# Fitting an antibody to the strands and loops of a C2 domain

How can one antibody surface suit both oily and charged neighbours? The site studied here, on a C2 domain-containing protein from Percomorphaceae, mixes leucine, methionine and aromatic side chains with lysines and aspartates. Burying a nonpolar group is usually favourable, but burying a charge strips away water that a polar partner must replace.

The binder is an antibody Fv with two chains, VH and VL. All structures and changes in binding described here come from computation, not experiment.

Target sequence: NQPSIPLISIHLKLSLATLKVFQLYAEGLYGDKWTQTDGSVQVKYGNQIKNTIIISNNNNPKWKETFEFGPISINMKDKLVFSVYDEDTYWNSDLLGKCSFDLHNGKVTDSCMFDYGTFFFSYIVDVMLI

Starting design: VH: EVQLVESGGGLVKPGGSLRLSCAASGYTFSDHLMHWVRQAPGKGLEWIGYISPRNGLPHYNEKFKTRFTISVDKAKNSAYLQMNSLRAEDTAVYYCTRMYGYKSRSTYWGQGTLVTVSS VL: DIQMTQSPSSLSASVGDRVTITCRASEDIDGDLAWYQQKPGKVPKLLIYDASKLQTGVPSRFSGTGSGTDYTLTISSLQPEDVATYFCQQTFSRSRTFGQGTKLEIK

Co-folded model of the target and the binder:
């Protein structure tokens, strides 16, 4: 019982790429204040949004998540956007900082400074032509 | 009170170099980015770059990246703009500024220092 | 770097007029846009942040709208003290680029 398949049209989307985001951490989120941060990170690429867990009571959190976005367009027109929050018990999140980056093929490690503290990240883009 | 005071402007010939200074007071210097912005006479604002005083790392407008260097001296609460290979189009008033952020909406600008690049 | 294009470059209007200034970003800036007012001989003053939020002390005749790449500053009823050059600035990327400015004059 074999279907008759006319010539399979393979639309080579010229752009098969994967995006992996990892090594998310921050330092000095509240500077020299005595209140501790309940920190989380939102990572956005295109229409995809991923969130870390909340690390409670830590002004220098290191998030263990690795996020995979893919497949993504090889033209990489969207920005990789990080938003770092101080979460509250009532869902009253305070945005501590936001930054955006163009993607580049390969591995990138970079950072951005907020009013208080600095956020660090790495990502890898692997581009595959089929 | 927050004060930003630029200095080091003056007349310089094309191809020359000049270092501008920005002395900051009235706040914890390491807590806020310091930006450099210029304005040619009768023209608009042009963002040059910023520096984090905490870690000394700058970020530049691509236009200036090869000729201008931003640095800090934490002991003196000061930021600097080193400008090399100056051209006539670099004639402008140069400001240091503490721009608003997500946690603080206050902005502070110095009075600016004039740089004139002319034969 | 993200380029910001303002329109018009200059404009003249009468007291009481509704004035509209536009700012277009070369790419989506997610509403991270500020508007500044610079009166002659003065340093710039923040009017609007996050595209639409009025800074403390700014008169309510100023408002901001927009999303994506297109943003608008509106003065609902122009006053003589509003003579100034107006700048937009994107704050989405680490490069905090300005538009080229719009000079507003009274007829």
């Amino acid at each position: 019982n074999q279907p008759s398949i006319p010539l399979i049209s393979i639309h080579l989307k010229l752009s098969l790429a994967t995006l992996k985001v990892f090594q998310l951490y921050a330092e000095g989120l509240y500077g020299d204040k005595w209140t501790q941060t309940d920190g989380s990170v939102q990572v956005k690429y295109g229409n995809q949004i991923k969130n870390t867990i909340i690390i409670s009571n830590n002004n220098n959190p290191k998030w263990k998540e690795t996020f995979e976005f893919g497949p993504i367009s090889i033209n990489m027109k969207d920005k990789l956007v990080f938003s770092v929050y101080d979460e509250d018990t009532y869902w009253n999140s305070d945005l501590l900082g936001k930054c955006s980056f163009d993607l580049h093929n390969g591995k990138v490690t970079d950072s951005c400074m907020f009013d208080y503290g600095t956020f660090f990240f790495s990502y890898i883009v692997d581009v595959m032509l089929i | 009170e927050v004060q930003l005071v630029e200095s080091g402007g003056g007349l310089v010939k094309p191809g020359g170099s000049l270092r501008l200074s920005c002395a900051a007071s009235g706040y914890t210097f390491s807590d806020h980015l310091m930006h450099w912005v210029r304005q040619a006479p009768g023209k608009g604002l042009e963002w040059i770059g910023y520096i984090s005083p905490r870690n000394g790392l700058p970020h530049y407008n691509e236009k200036f990246k090869t000729r201008f260097t931003i640095s800090v001296d934490k002991a003196k609460n000061s930021a600097y703009l080193q400008m090399n290979s100056l051209r006539a189009e670099d004639t402008a008033v140069y400001y240091c500024t503490r721009m608003y952020g997500y946690k603080s909406r206050s902005t502070y600008w110095g009075q600016g220092t004039l740089v004139t690049v002319s034969s | 770097d993200i380029q910001m294009t303002q329109s018009p470059s200059s404009l003249s209007a009468s007291v009481g007029d509704r004035v509209t200034i536009t700012c277009r970003a070369s790419e989506d800036i997610d509403g991270d846009l500020a508007w500044y007012q610079q009166k002659p001989g003065k340093v710039p003053k923040l009017l609007i942040y996050d595209a639409s939020k009025l800074q403390t002390g700014v008169p309510s005749r100023f408002s901001g709208t927009g999303s994506g790449t297109d943003y608008t500053l509106t003065i609902s009823s122009l006053q003589p003290e509003d003579v100034a050059t107006y700048f937009c600035q994107q704050t989405f990327s680490r490069s905090r680029t300005f538009g080229q400015g719009t000079k507003l004059e009274i007829k």

Numbering runs sequentially along each chain. Each variant is compared with its parent, the best design up to that point.

## 1. VH Asp31→Asn and VH Tyr102→Asp

What happens when one acid is removed and another replaces an aromatic ring? VH Asp31, in CDR-H1, rests against target Tyr116. VH Tyr102, in CDR-H3, lies on target Leu95, Gly97 and Lys98 and makes a backbone hydrogen bond to Asp115.

The variant is predicted to bind worse, and the starting design remains the parent. No reliable bound structure emerges. A short carboxylate is plausibly a poor cover for the nonpolar surface under the ring, though this pair cannot separate the two effects.

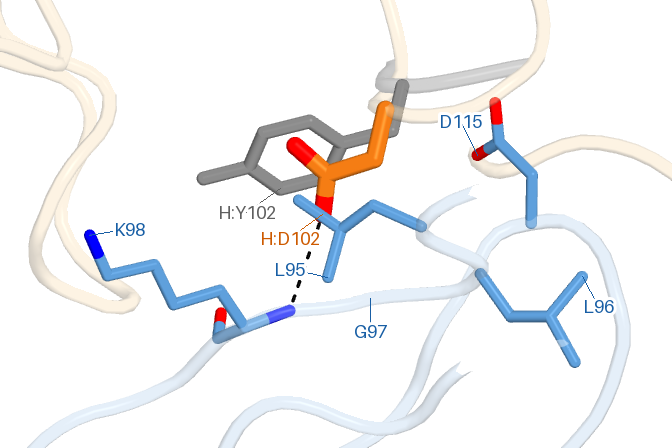
VH Tyr102→Asp near target Leu95, Leu96, Gly97, Lys98 and Asp115, with the old side chain gray, the new one orange and the target blue. The close-ups each come from a single predicted structure, whose polar contacts are dashed; a bond that most other predictions lack is treated as absent in the text.

## 2. VH Gly101→Leu and VL Asp32→Leu

Does the interface have a use for more leucine? VH Gly101, in CDR-H3, only grazes target Asp115, while VL Asp32, in CDR-L1, forms a salt bridge with target Lys98.

Together the substitutions are predicted to make binding far weaker, and both are dropped. The variant cannot be placed on the target with confidence. Leucine cannot form the salt bridge, and at VH 101 it may put an oily group beside a charge; either could contribute.

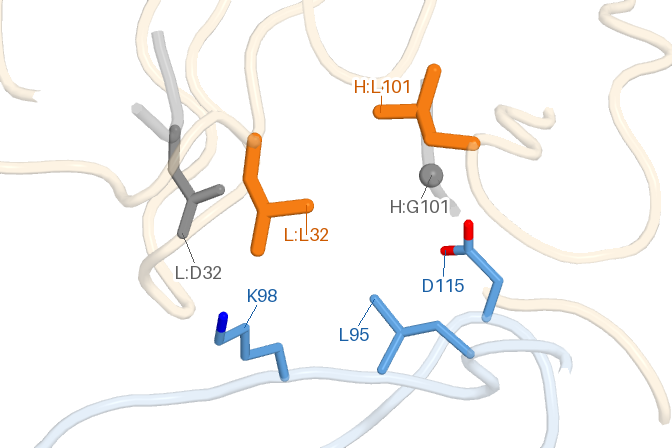
VL Asp32→Leu and VH Gly101→Leu with target Leu95, Lys98 and Asp115.

## 3. VH Thr107→Ser

Does a methyl group matter at VH Thr107, a CDR-H3 residue with no lasting target contact?

Predicted binding is about the same, so the parent stays. Serine also makes no steady contact, which probably explains the indifference. Small shifts occur elsewhere: VH Pro53 meets target Met113, and VL Phe92 leaves target Lys79.

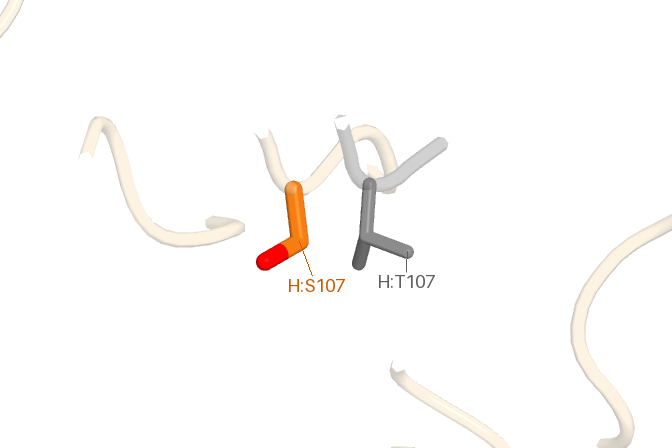
VH Thr107→Ser, with no target residue close enough to be drawn.

## 4. VL Ser93→His

What does a ring do in place of VL Ser93, which sits in CDR-L3 and just brushes target Ser100?

This variant is predicted to bind much more weakly and is set aside. With no dependable bound structure, the cause is uncertain. The imidazole may be too bulky between VL Phe92 and VL Arg94, both of which engage the target.

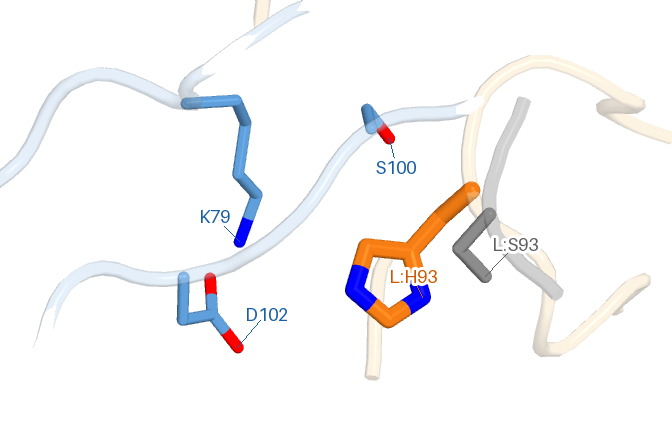
VL Ser93→His with target Lys79, Ser100 and Asp102.

## 5. VH Tyr102→Trp and VL Ser93→Thr

How does modest enlargement at these two positions fare? VH Tyr102 covers target Leu95, Gly97 and Lys98, with a backbone hydrogen bond to Asp115, and VL Ser93 hardly reaches target Ser100.

The pair is predicted to bind far more tightly and becomes the parent. VH Trp102 keeps the tyrosine's contacts and adds target Leu96 and Phe114, while VL Thr93 packs against target Lys79. VH Pro53 also meets target Met113, and VH Asp31 leaves target Tyr116.

The broad indole probably suits the flat patch around target Gly97, and threonine may add packing without histidine's bulk. Neither substitution is tested alone, so the credit belongs to the pair.

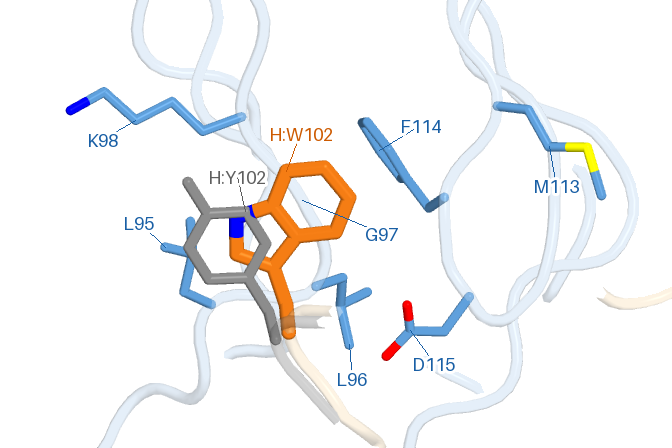
VH Tyr102→Trp with target Leu95, Leu96, Gly97, Lys98, Met113, Phe114 and Asp115.

## 6. VH Arg54→His

Can histidine stand in for arginine in CDR-H2? VH Arg54 hydrogen-bonds to target Thr118 and to the backbone of Gly117.

The prediction is for weaker binding, so arginine stays. Histidine makes neither bond and only skims target Met113 and Thr118. It probably lacks the reach of arginine's long, flexible side chain.

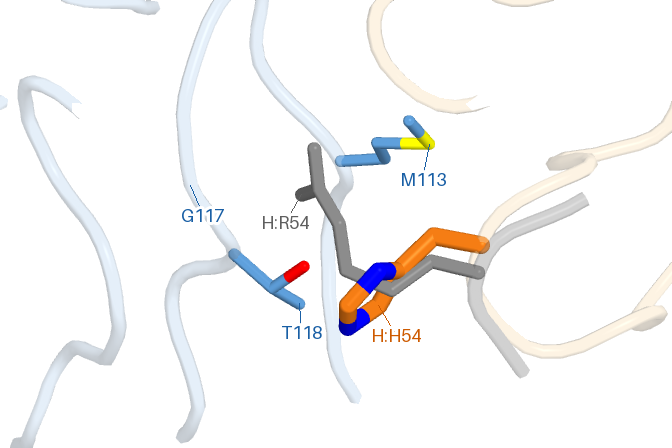
VH Arg54→His with target Met113, Gly117 and Thr118.

## 7. VH Gly101→Glu

What follows from putting an acid at VH Gly101, whose only contact is a faint one with target Asp115?

The variant is predicted to bind better and takes over as parent. VH Glu101 packs against target Asp115 despite their like charges. VH His32 now packs on and hydrogen-bonds to that aspartate, and VH Leu33 reaches target Phe114. Meanwhile VH Trp102 gives up target Leu96 and Phe114, and VH Pro53 leaves Met113.

Charge alone would argue against this result. The glutamate may help by reseating the neighbouring CDR-H1 loop, with the new contacts outweighing the repulsion.

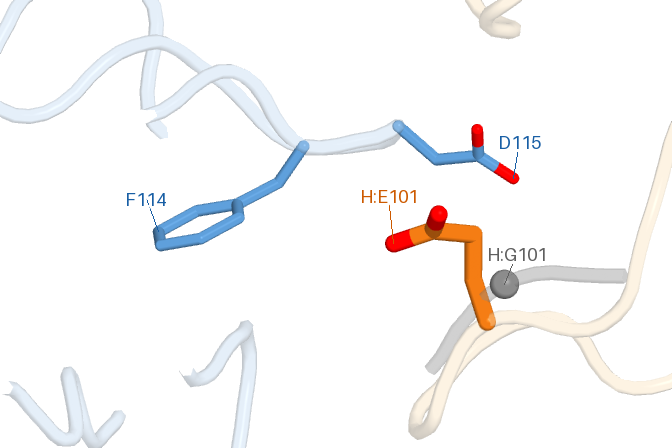
VH Gly101→Glu with target Phe114 and Asp115.

## 8. VH Pro58→Ser

Does it matter if CDR-H2 loses a rigid residue? VH Pro58 has only a glancing contact with target Met113.

Tighter binding is predicted, and serine is carried forward. It touches the methionine just as lightly, so the contacts do not explain the gain. A freer backbone may let the loop settle more comfortably.

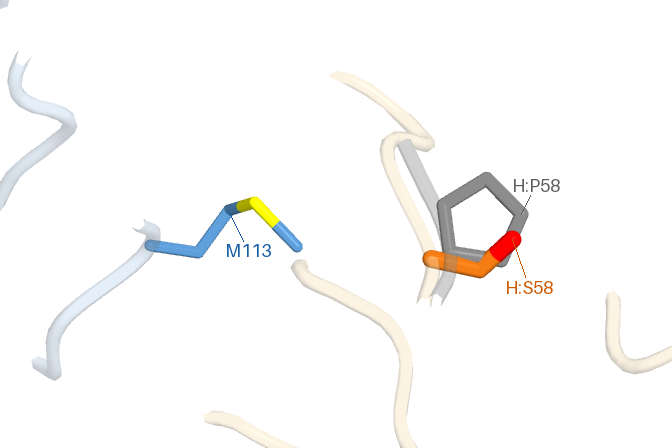
VH Pro58→Ser with target Met113.

## 9. VH Leu57→Asp and VH Ser104→Asp

How are aspartates received in CDR-H2 and CDR-H3? VH Leu57 packs against target Met113 and Phe120, and VH Ser104 lightly touches target Asp115 and Tyr116.

This variant is predicted to bind worse and is not kept. VH Asp57 holds Met113 but loses Phe120, and VH Asp104 only brushes Tyr116. VH Asn55 loses its hydrogen bond to target Thr118, although VH Arg54 gains one to the backbone of target Asp115. Charge on a nonpolar patch is a likely cost, but the other aspartate may share the blame.

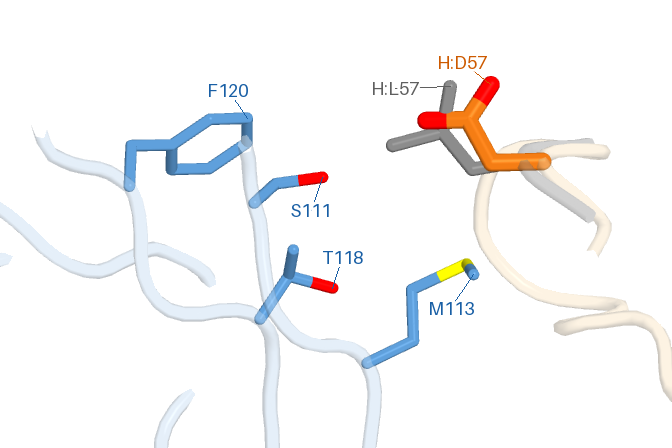
VH Leu57→Asp with target Ser111, Met113, Thr118 and Phe120.

## 10. VH Asp31→Asn

What does this substitution do by itself? In the current parent, VH Asp31 again lies against target Tyr116.

Predicted binding is essentially unchanged, and the parent is retained. Asparagine keeps the packing and adds a backbone-to-backbone hydrogen bond with Tyr116, to no evident benefit. This points to VH Tyr102→Asp as the likelier problem in variant 1, although the parents differ.

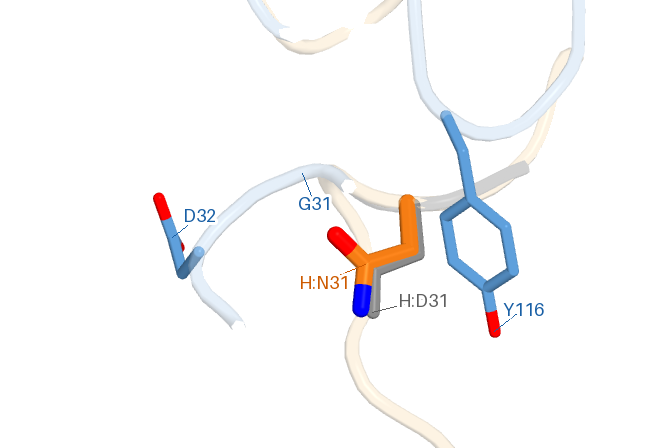
VH Asp31→Asn with target Gly31, Asp32 and Tyr116.

## 11. VH Leu33→Thr

Can a small polar residue do leucine's job in CDR-H1? VH Leu33 packs on target Met113 and Phe114 and makes a backbone hydrogen bond to Asp115.

The variant is predicted to bind about as well as the parent, which stays. Threonine loses Met113, keeps Phe114 and the backbone bond, and adds a hydrogen bond to Asp115. VH Tyr50 and VH Glu101 gain hydrogen bonds to the target backbone, and the glutamate reaches Phe114. These gains seem to offset the lost packing.

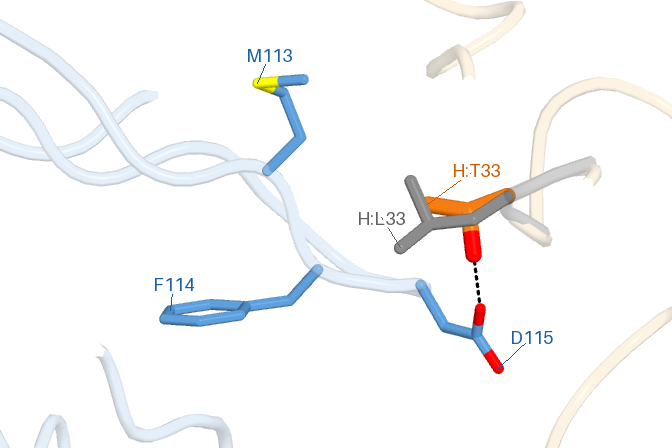
VH Leu33→Thr with target Met113, Phe114 and Asp115.

## 12. VH Asp31→Ser and VL Glu27→Asp

What comes of trimming two side chains? VH Asp31 rests on target Tyr116. VL Glu27, in CDR-L1, forms a salt bridge with target Lys79 but also lies near the like charge of target Asp102.

There is no clear change in predicted binding, and neither substitution is adopted. VL Asp27 keeps the bridge while clearing Asp102, and VH Ser31 leaves Tyr116 and grazes Asp115. Both effects may be small, or they may cancel.

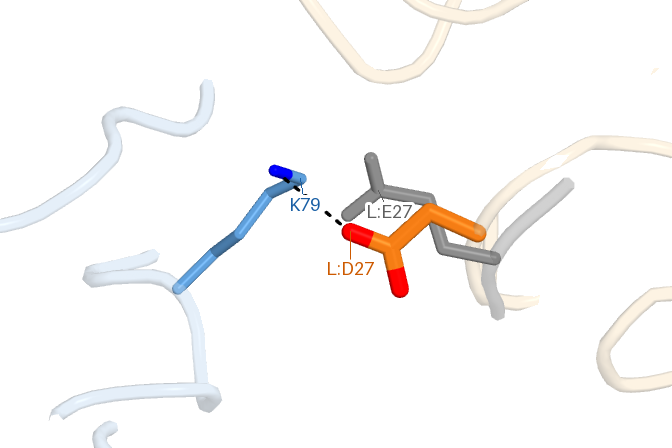
VL Glu27→Asp with target Lys79.

## 13. VH Ser52→Val and VH Asn55→Phe

Does a more hydrophobic CDR-H2 suit the surface around target Met113? VH Ser52 packs against that methionine, and VH Asn55 hydrogen-bonds to target Thr118.

The variant is predicted to bind far worse and is discarded. It yields no trustworthy bound structure. Phenylalanine cannot make asparagine's side-chain hydrogen bond, and either larger residue could crowd the loop, but their shares are unknown.

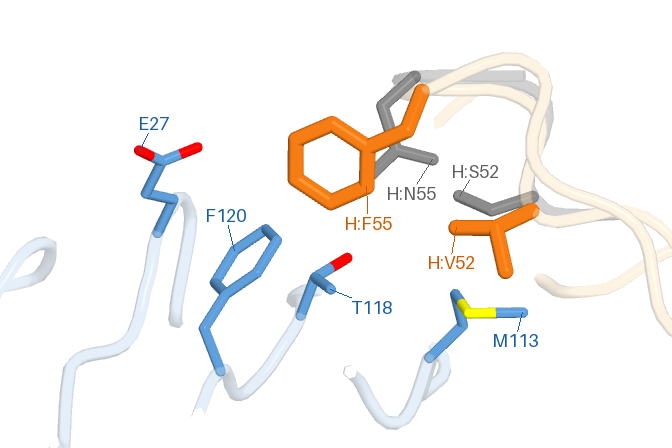
VH Asn55→Phe and VH Ser52→Val, laid onto the earlier design's pose, with target Glu27, Met113, Thr118 and Phe120.

## 14. VH Leu33→Pro

How does proline compare with VH Leu33, which lies on target Met113 and Phe114 and bonds through its backbone to Asp115?

Much weaker binding is predicted, so leucine remains. Proline keeps both packing contacts but loses the hydrogen bond. VH Tyr50 and VH Leu57 also leave target Met113, and VH Lys103 loses its salt bridge to target Asp94. New contacts from VH Pro53 to Met113 and from the VH Ser104 backbone to Asp115 apparently fail to compensate.

Leucine and threonine both offer a backbone NH, which proline lacks. That donor, or the loop shape that goes with it, probably matters more than the side chain.

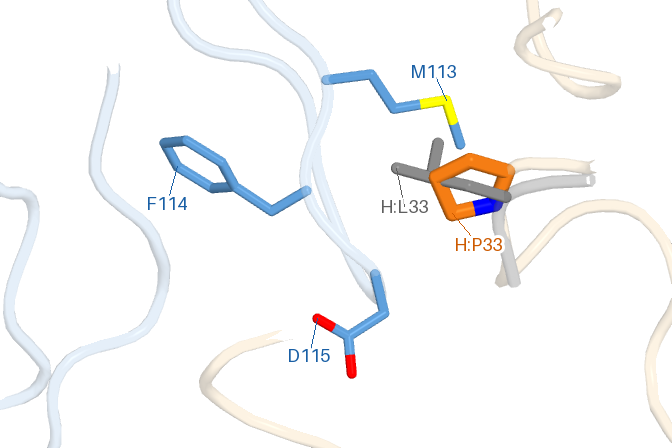
VH Leu33→Pro with target Met113, Phe114 and Asp115.

## 15. VH Ser104→Gly

Is a side chain needed at VH Ser104, which makes only passing contact with target Asp115 and Tyr116?

Predicted binding holds about level, and the parent stands. Glycine still skims Asp115, suggesting that the serine side chain contributes little.

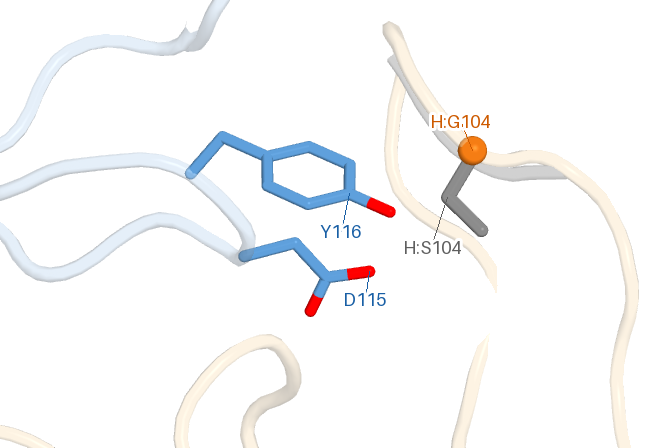
VH Ser104→Gly with target Asp115 and Tyr116.

## The best design

Variant 8 is the best overall and is predicted to bind far better than the starting design, with a confidently modelled interface. It carries VH Pro58→Ser, VH Gly101→Glu, VH Tyr102→Trp and VL Ser93→Thr.

Final design: VH: EVQLVESGGGLVKPGGSLRLSCAASGYTFSDHLMHWVRQAPGKGLEWIGYISPRNGLSHYNEKFKTRFTISVDKAKNSAYLQMNSLRAEDTAVYYCTRMYEWKSRSTYWGQGTLVTVSS VL: DIQMTQSPSSLSASVGDRVTITCRASEDIDGDLAWYQQKPGKVPKLLIYDASKLQTGVPSRFSGTGSGTDYTLTISSLQPEDVATYFCQQTFTRSRTFGQGTKLEIK

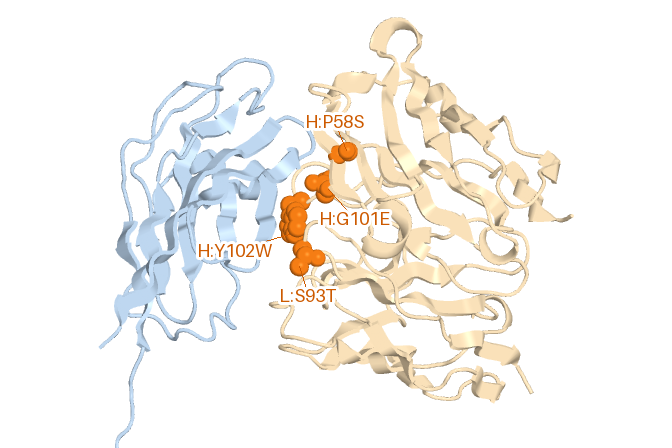
The whole final complex, with the target pale blue, the binder pale orange and the side chains that differ from the start as orange spheres.

## What this target wants from a binder

The predictions favor a broad aromatic at VH 102, over target Leu95, Gly97 and Lys98, together with a compact threonine at VL 93. Around target Met113 and Phe120, they favor keeping nonpolar VH Leu57, small VH Ser52 and the hydrogen-bonding pair VH Arg54 and Asn55, with serine preferred to proline at VH 58. Target Asp115 appears to want hydrogen bonds from VH His32 and the backbone of VH 33, where leucine or threonine serves. Glutamate at VH 101 is favored despite its charge.

The modelled interface also pairs VL Glu27 with target Lys79, VL Asp30 and Asp32 with target Lys98, VL Arg94 with target Asp110, and VH Lys103 with target Asp94. VL Phe92 packs across the strand at target Ser100. Most of these contacts are not tested individually. VH 31, 104 and 107 tolerate the small neutral replacements tried.

The clearest things to avoid are proline at VH 33 and histidine at VL 93 or VH 54. Paired substitutions also suggest avoiding acids on the nonpolar patches, and oily side chains in place of salt bridges or hydrogen bonds.